User: The target is human mitochondrial CDGSH iron-sulfur domain-containing protein 3: ARDLNPRRDISSWLAQWFPRTPARSVVALKTPIKVELVAGKTYRWCVCGRSKKQPFCDGSHFFQRTGLSPLKFKAQETRMVALCTCKATQRPPYCDGTHRSERVQKAEVGSPL

The starting antibody Fv is: VH: QVQLVQSGAEVKKPGSSVKVSCKASGYTDDGDNSHWVRQAPGQGLEWMGIISFSDGLTYYNQRFKGRVTITADESTSTAYMELSSLRSEDTAVYYCAREIPRQLPVRYWGQGTLVTVSS VL: DIVMTQTPLSLSVTPGQPASISCRSSQSLSSDDDYSNFHWYLQKPGQSPQLLIYKVSNRASGVPDRFSGSGSGTDFTLKISRVEAEDVGVYYCMQTAKLPDTFGQGTKLEIK

Here is the predicted structure of the unmutated complex.
């Protein structure tokens, strides 16, 4: 018999034994990008902020050895959404207005917050 | 815990190819990158290349470009390294290693696979 | 490619005495974040390499506190405050800041 959730929180559990040195995203843009998501299609939202094809992954996270990975998600319905480009949203991958904050607005594009 | 188990030792003739497998077991979630590193007898560690399980992206050490192909099967958590046009100087122990958990450097290493190239 | 140069390449130490290993990178390992992607591995005789120190100064799980790492930019140091018999092996530095990832040549530690 096997643990029903072998993948659950392994990174969280290991953090007790490996203090994490956080990998940091950079601000790619200070305004979200509106895109039409297509039902059933899988997307890779850029987490690291280094993609030249914002808001989506272009492989920069890998080739620049950022330690970050894109957020993979499948659209449940076809609709227009605003996707975060400042990389500080509390509802990834969606814009939640955080880009308007003083912290983001004062940041340099291409730099971490 | 996480274990990386590699395929067994191989004896190969010059000019042939070898494919080494590396299967991860245990609590492997989001082990996003797999590395291959070799060590010739009495020598240091030599980095060969890396693959992302989630993206399929690869990068090879230029020293091996053209002879190394790294692949991965996410469904079985298995990485493969194929080295072609083997030469006697390719005799080495070949290690796989995984970045588990993601965002940490390589922590888990396979047991090594000895590949001997001789005529 | 970033070249990692270790000194010394061989080190013989009386048990209980300190040891220090240096690693220099050909380029700065500083990144956009606060941390260098610089690590230390130990390969004990007959074994696979094992992670010792990651991100300059963080000890991997199970690594005794007599091991410490420090450094920044291009100069990094591994120190063992009191060498024990189980510490024998070859120590490698590694950078993961830029592809291709690269190792130092190794430092063989022996007990005299």

Where do they meet?

Model: In the model, HC Ile50, HC Ser52, HC Leu57, HC Tyr59 and LC Leu99 surround target Phe62 and Phe63. Salt bridges join HC Asp55 to Arg44, LC Asp32 to Arg50, and both HC Glu99 and LC Asp101 to Arg65.

All structures and outcomes here are computed, with no experimental backing. HC and LC mark the antibody's heavy and light chains, each numbered sequentially, and unprefixed residues are the target's. Each step builds on the best design so far, the reference.

User: Do HC Asp55 to Glu, HC Gln103 to Asp and LC Asn37 to Tyr damage the interface?

Model: No, predicted binding holds, and the reference stays. HC Glu55 keeps the Arg44 salt bridge but loses a hydrogen bond to His61. HC Asp103 only grazes the target, while LC Tyr37 gains a hydrogen bond to the Thr66 backbone. These changes may cancel out.

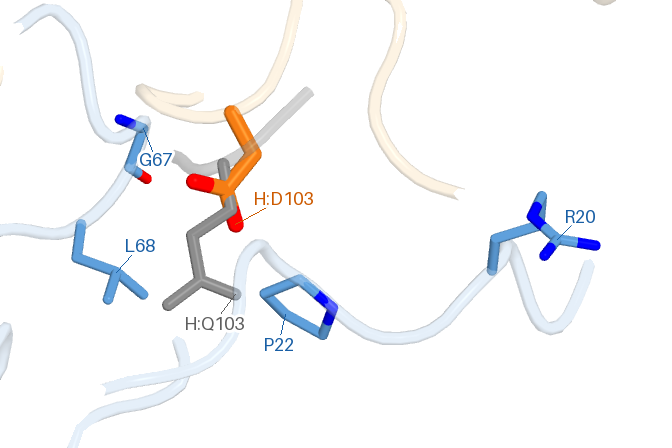
HC Gln103 to Asp near Arg20, Pro22, Gly67 and Leu68, with the old side chain gray, the new orange and target residues blue. Only one of the repeated predictions is pictured each time, with dashes for its possible hydrogen bonds; the description keeps to bonds found in a majority of the models.

User: Assume HC Gln103 to Glu, LC Tyr35 to Glu and LC Leu99 to Tyr. Does binding drop?

Model: No, it's predicted to stay level, so none is kept. HC Glu103 hydrogen-bonds to Ser69, and LC Tyr99 adds hydrogen bonds to Arg65 and the Phe62 backbone. However, LC Glu35 gives up the tyrosine's packing against Thr21, and HC Glu99 loses its Arg65 salt bridge.

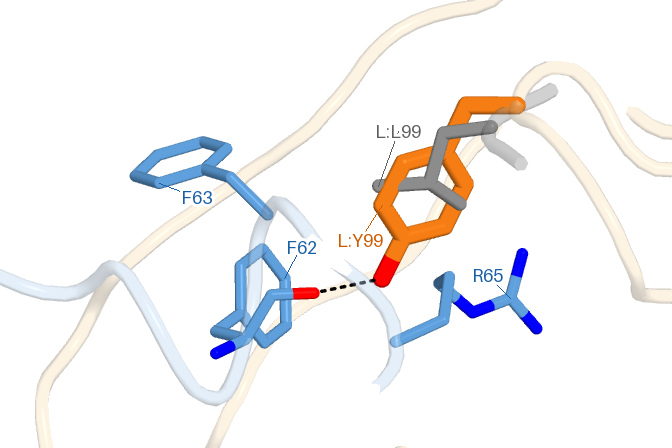
LC Leu99 to Tyr beside Phe62, Phe63 and Arg65.

User: Do HC Tyr27 to Asn, HC Glu99 to Gln, LC Tyr35 to Leu and LC Ala60 to Phe disrupt association?

Model: No, modelled association is about the same, and the reference stands. Removing the tyrosines costs contacts with Ile10 and Thr21, neutral HC Gln99 cannot salt-bridge Arg65, and LC Phe60 finds no partner. New Phe18 packing in a shifted pose may compensate.

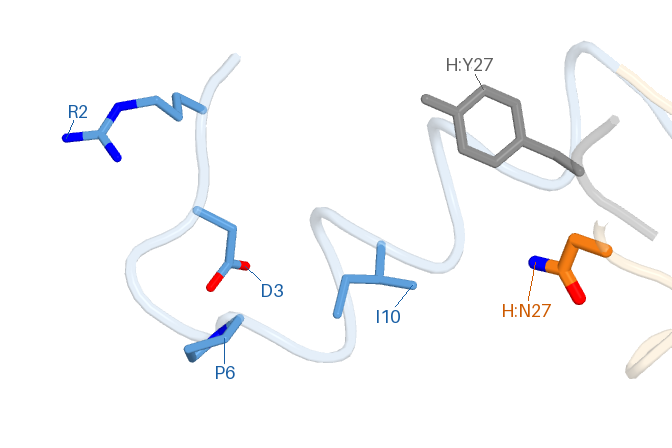
HC Tyr27 to Asn, with Pro6 and Ile10.

User: How would you describe the impact of LC Tyr54 to Trp, LC Ser61 to Ala and LC Leu99 to Gln?

Model: Strongly negative in the prediction, so they are dropped. No reliable pose emerges. LC Leu99 lies against Phe63 and Arg65 in the reference, and polar glutamine may suit that patch less than leucine or tyrosine. The other mutations, both near Phe18, could also be responsible.

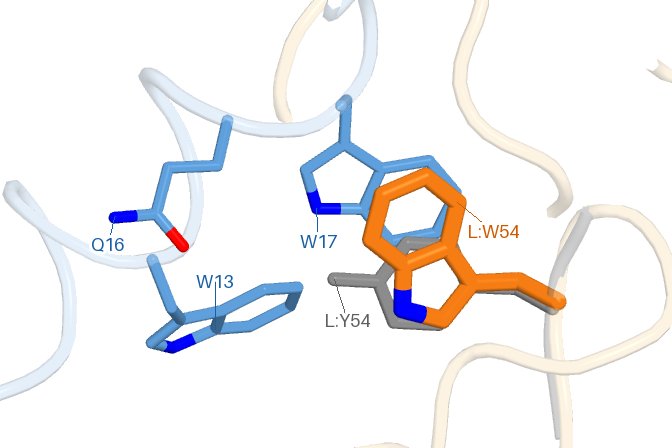
LC Tyr54 to Trp near Trp13, Gln16 and Trp17, with the old binder overlaid on the new pose.

User: Does binding get worse or better with HC Asp55 to Glu, HC Gln103 to Asp and LC Asp33 to Phe?

Model: Slightly better, as predicted binding goes, and this becomes the reference. HC Glu55 keeps the Arg44 and His61 bonds, and its longer side chain also rests against Arg44. HC Asp103 pairs with Arg20. LC Phe33 packs against Arg24, Arg50 and Thr66, where aspartate hardly reached the target.

Aromatic rings sit well against arginine's flat end. The first step shares both HC mutations without a gain, which points toward LC Phe33 without isolating it.

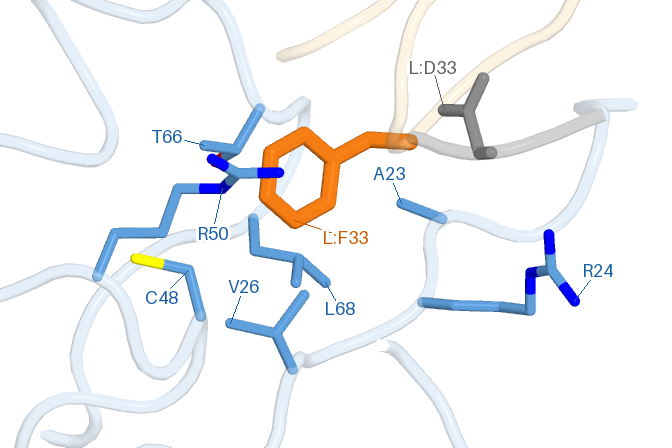
LC Asp33 to Phe among Arg24, Arg50 and Thr66.

User: Do HC Arg107 to Phe, LC Phe33 to Leu, LC Asp34 to Leu and LC Ala97 to Gln harm the interface?

Model: No, binding is expected to hold, leaving the reference in place. HC Phe107 reaches Phe18 and LC Leu34 reaches Arg24, perhaps offsetting the ring contacts that LC Leu33 gives up. LC Gln97, like alanine, only brushes Gln64 and Arg65.

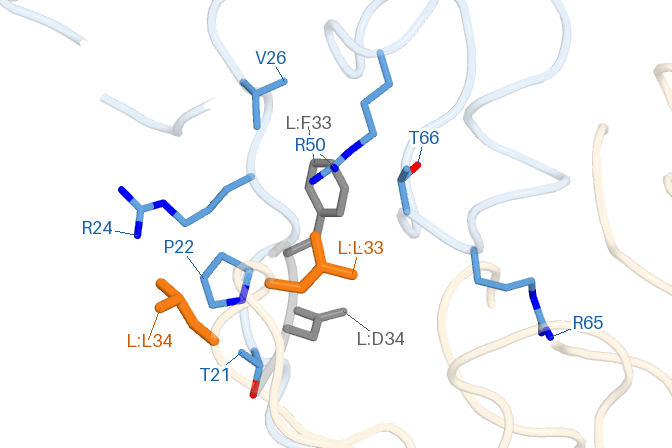
LC Phe33 to Leu and LC Asp34 to Leu near Arg24, Arg50 and Thr66.

User: Suppose HC Asn33 to Leu, HC Ser52 to Met, HC Pro101 to Met and HC Arg102 to Thr go in. Does binding fall?

Model: Yes, it's predicted to fall sharply, and the set is discarded. HC Asn33 and HC Ser52 both touch Phe62 in the reference, so larger residues may crowd that ring. HC Pro101 contacts Leu14 and may stiffen its loop. Without a dependable pose, the cause stays open.

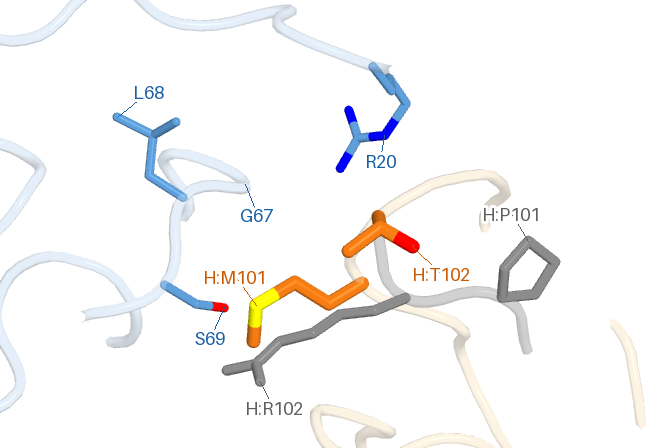
HC Pro101 to Met and HC Arg102 to Thr near Arg20 and Ser69, with the old binder overlaid on the new pose.

User: Do HC Ile50 to Trp, HC Glu55 to Ala, HC Arg107 to Phe and LC Asp32 to Tyr disrupt association?

Model: Yes, predicted association suffers badly, so the reference stays. The model cannot place this variant with confidence. It lacks the acids that pair with Arg44 and Arg50, and tryptophan may be too bulky where isoleucine meets Phe62.

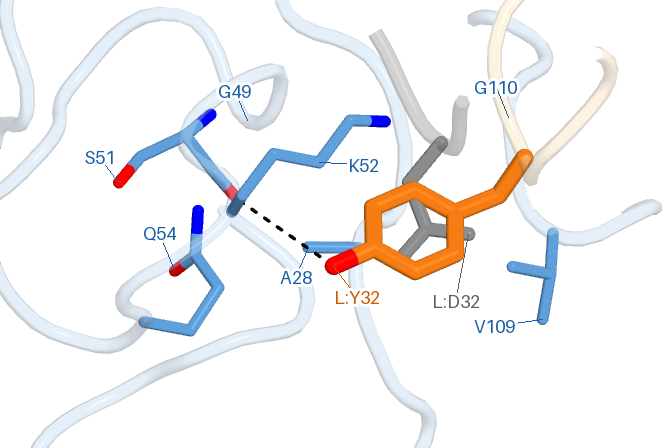
LC Asp32 to Tyr near Gly49, Ser51 and Lys52, with the old binder overlaid on the new pose.

User: What is the impact of HC Arg107 to Ser, LC Asp34 to Gly and LC Ala97 to Leu?

Model: Negligible by the prediction, and none carries forward. These positions make at most glancing contacts before or after. The pose shifts and LC Asp32 loses Arg50, suggesting that this salt bridge is dispensable.

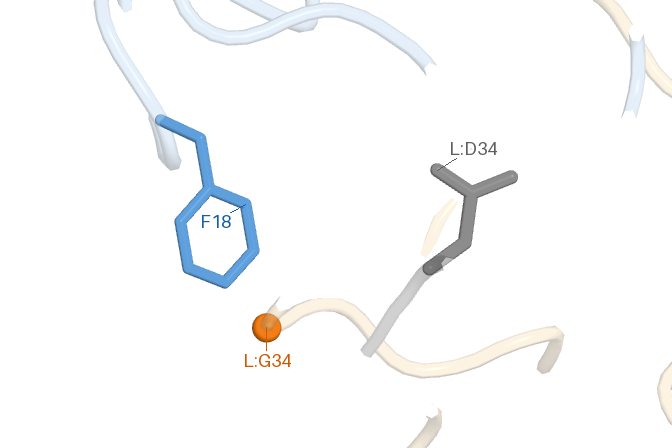
LC Asp34 to Gly near Phe18, with the old binder overlaid on the new pose.

User: Is binding worse or better with HC Ile100 to Arg, HC Pro101 to Val and HC Val106 to Ile?

Model: Neither, the model suggests, so the reference is unchanged. HC Arg100 takes over the proline's contact with Leu14, HC Val101 skims Gly67 to Ser69, and HC Ile106 stays off the target.

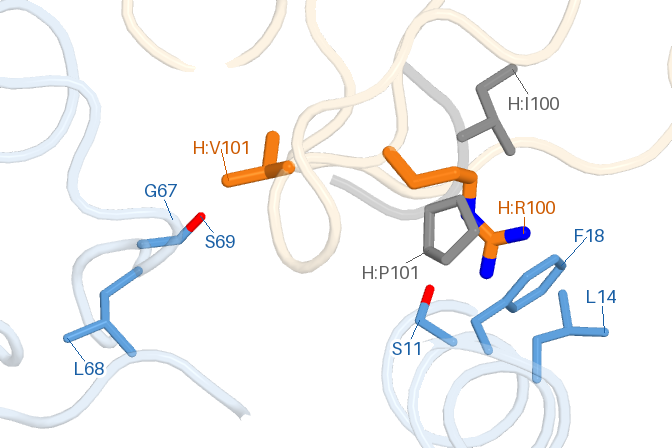
HC Pro101 to Val and HC Ile100 to Arg near Leu14 and Gly67, with the old binder overlaid on the new pose.

User: Would HC Leu57 to Lys, HC Asp103 to Gln and LC Ala97 to Trp damage the interface?

Model: Yes, predicted binding suffers greatly, and they are rejected. With no trustworthy pose, the reasons are inferences. Lysine brings charge where leucine covers Phe62 and Phe63, glutamine forfeits the Arg20 salt bridge, and tryptophan may not fit beside Gln64 and Arg65.

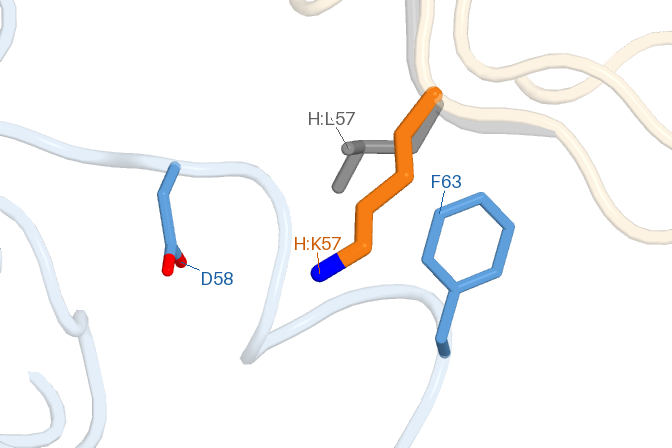
HC Leu57 to Lys near Asp58 and Phe63, with the old binder overlaid on the new pose.

User: Assume HC Glu55 to Asp, HC Leu57 to Phe, HC Tyr59 to Trp and LC Ser61 to Met. Does binding drop?

Model: Yes, it's predicted to drop, so the reference remains. The local contacts don't explain it: HC Asp55 still holds Arg44 and His61, HC Phe57 spreads onto Gly59 and His61, HC Trp59 keeps Phe63, and LC Met61 gains Trp13, Trp17 and Phe18. The cost may lie in the shifted pose, which loses LC contacts with Arg50 and Thr66.

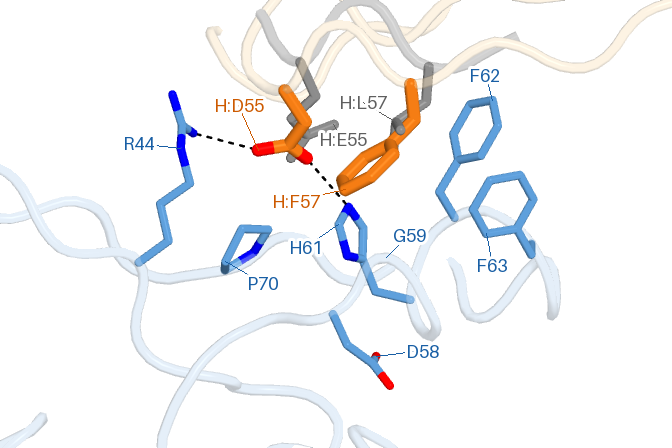
HC Leu57 to Phe and HC Glu55 to Asp beside Arg44, His61, Phe62 and Phe63.

User: Do HC Pro105 to Tyr, HC Arg107 to His and LC Asp34 to Gly disrupt association?

Model: No, modelled association is promoted, making this the new reference. None of the new residues steadily touches the target, so the effect is probably indirect, perhaps through loop flexibility. As the pose shifts, HC Leu104 meets Arg65, and LC Phe33 trades Arg50 for Pro112. The Arg50 salt bridge goes too, so its loss alone is unlikely to explain earlier setbacks.

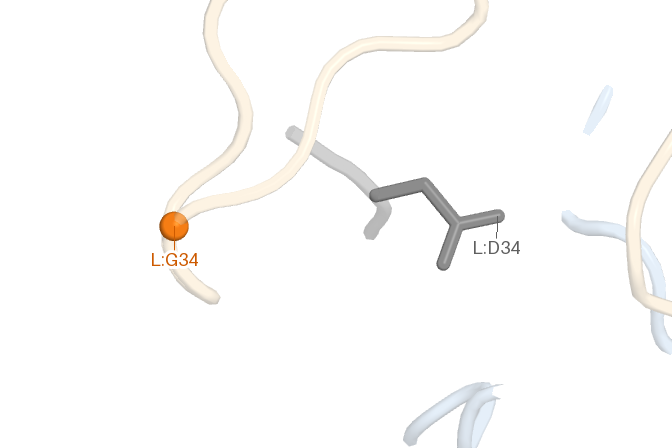
LC Asp34 to Gly, with the old binder overlaid on the new pose and no target residue close enough to draw.

User: How would you describe the impact of HC Gly31 to Asp, HC Ile100 to Arg and LC Asn37 to Tyr?

Model: Negligible as computed, so they are left behind. Neither new HC residue has a stable target partner, and LC Tyr37 reaches farther than asparagine but only brushes Ala23 and Arg65 to Gly67.

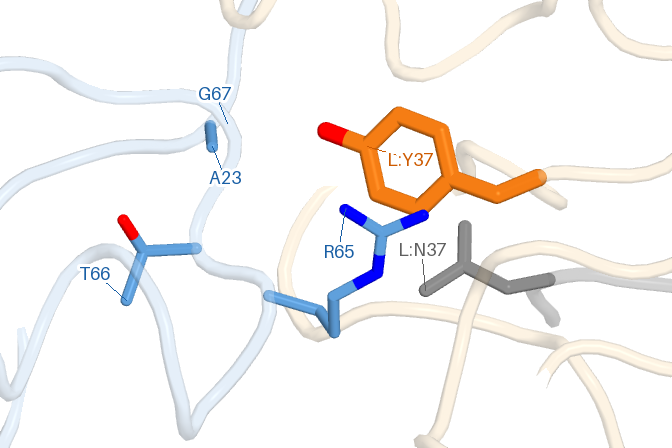
LC Asn37 to Tyr near Ala23, Arg65, Thr66 and Gly67.

User: Does binding get worse or better with HC Gly31 to Asp, HC Ile100 to Arg, HC Pro101 to Val and LC Ser36 to Thr?

Model: Slightly better in the prediction, and all four enter the reference. Only HC Val101 makes steady contact, settling against Gly67 where proline had no partner. Glycine leaves its backbone accessible, which may suit a compact branched residue. Still, an earlier set containing this valine stays level, so any benefit may depend on context.

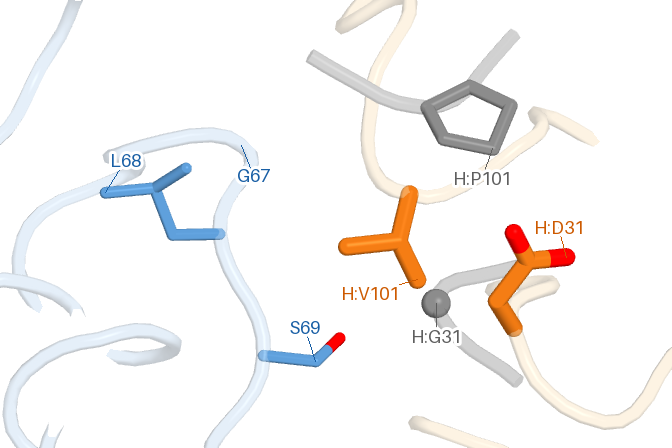
HC Pro101 to Val and HC Gly31 to Asp, with Gly67, Leu68 and Ser69.

User: Do HC Ile50 to Tyr, HC Arg102 to Gln, LC Thr96 to Tyr and LC Ala97 to Gln damage the interface?

Model: Yes, binding is expected to suffer, and the reference stays. Both tyrosines engage Arg65, and HC Tyr50 also hydrogen-bonds to the Phe62 backbone. But HC Gln102 loses the backbone hydrogen bond with Arg24, and LC Gln97 has no partner. Elsewhere, HC Glu99 loses Arg65, HC Leu57 loses Phe63 and LC Phe33 loses Arg24. The added bulk may displace better contacts than it makes.

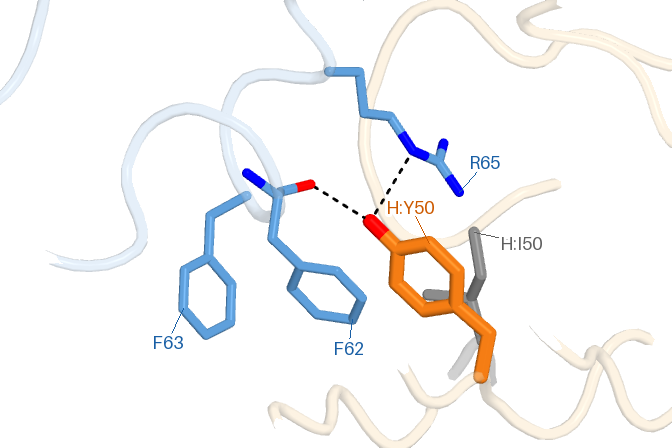
HC Ile50 to Tyr beside Phe62, Phe63 and Arg65.

User: Which design is best overall?

Model: The current reference, predicted to bind far better than the start, with a moderately confident interface: VH: QVQLVQSGAEVKKPGSSVKVSCKASGYTDDDDNSHWVRQAPGQGLEWMGIISFSEGLTYYNQRFKGRVTITADESTSTAYMELSSLRSEDTAVYYCARERVRDLYVHYWGQGTLVTVSS VL: DIVMTQTPLSLSVTPGQPASISCRSSQSLSSDFGYTNFHWYLQKPGQSPQLLIYKVSNRASGVPDRFSGSGSGTDFTLKISRVEAEDVGVYYCMQTAKLPDTFGQGTKLEIK

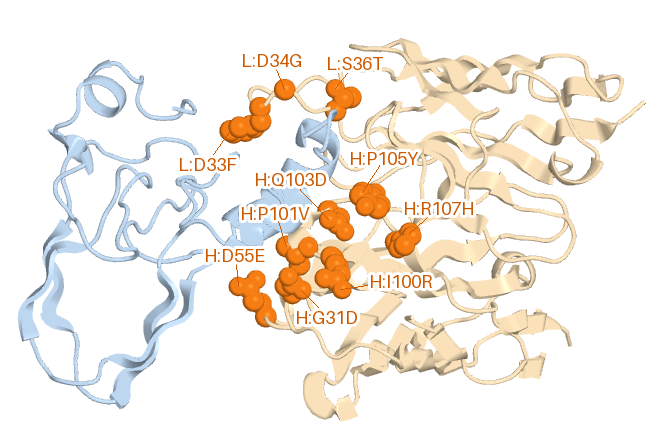
The whole complex, with the target pale blue, the binder pale orange and side chains that differ from the start as orange spheres.

User: What does this target want from a binder?

Model: The predictions favor snug, uncharged cover for Phe62 and Phe63, supplied by HC Ile50, HC Ser52, HC Leu57, HC Tyr59 and LC Leu99. Around that patch they favor acids facing arginines: HC Glu55 at Arg44, and HC Glu99 and LC Asp101 at Arg65, although some variants lose the HC Glu99 bridge without a net cost.

The best model adds aliphatic HC Val101 and HC Leu104 along Gly67 and Arg65, and aromatic LC Phe33 and LC Tyr35 against Arg24. It does without the Arg50 salt bridge.

The predictions disfavor sets that enlarge HC positions 50, 52, 57 or 59, put charge at HC 57, or remove the acid at HC 55. Because those mutations come in groups, each warning is tentative.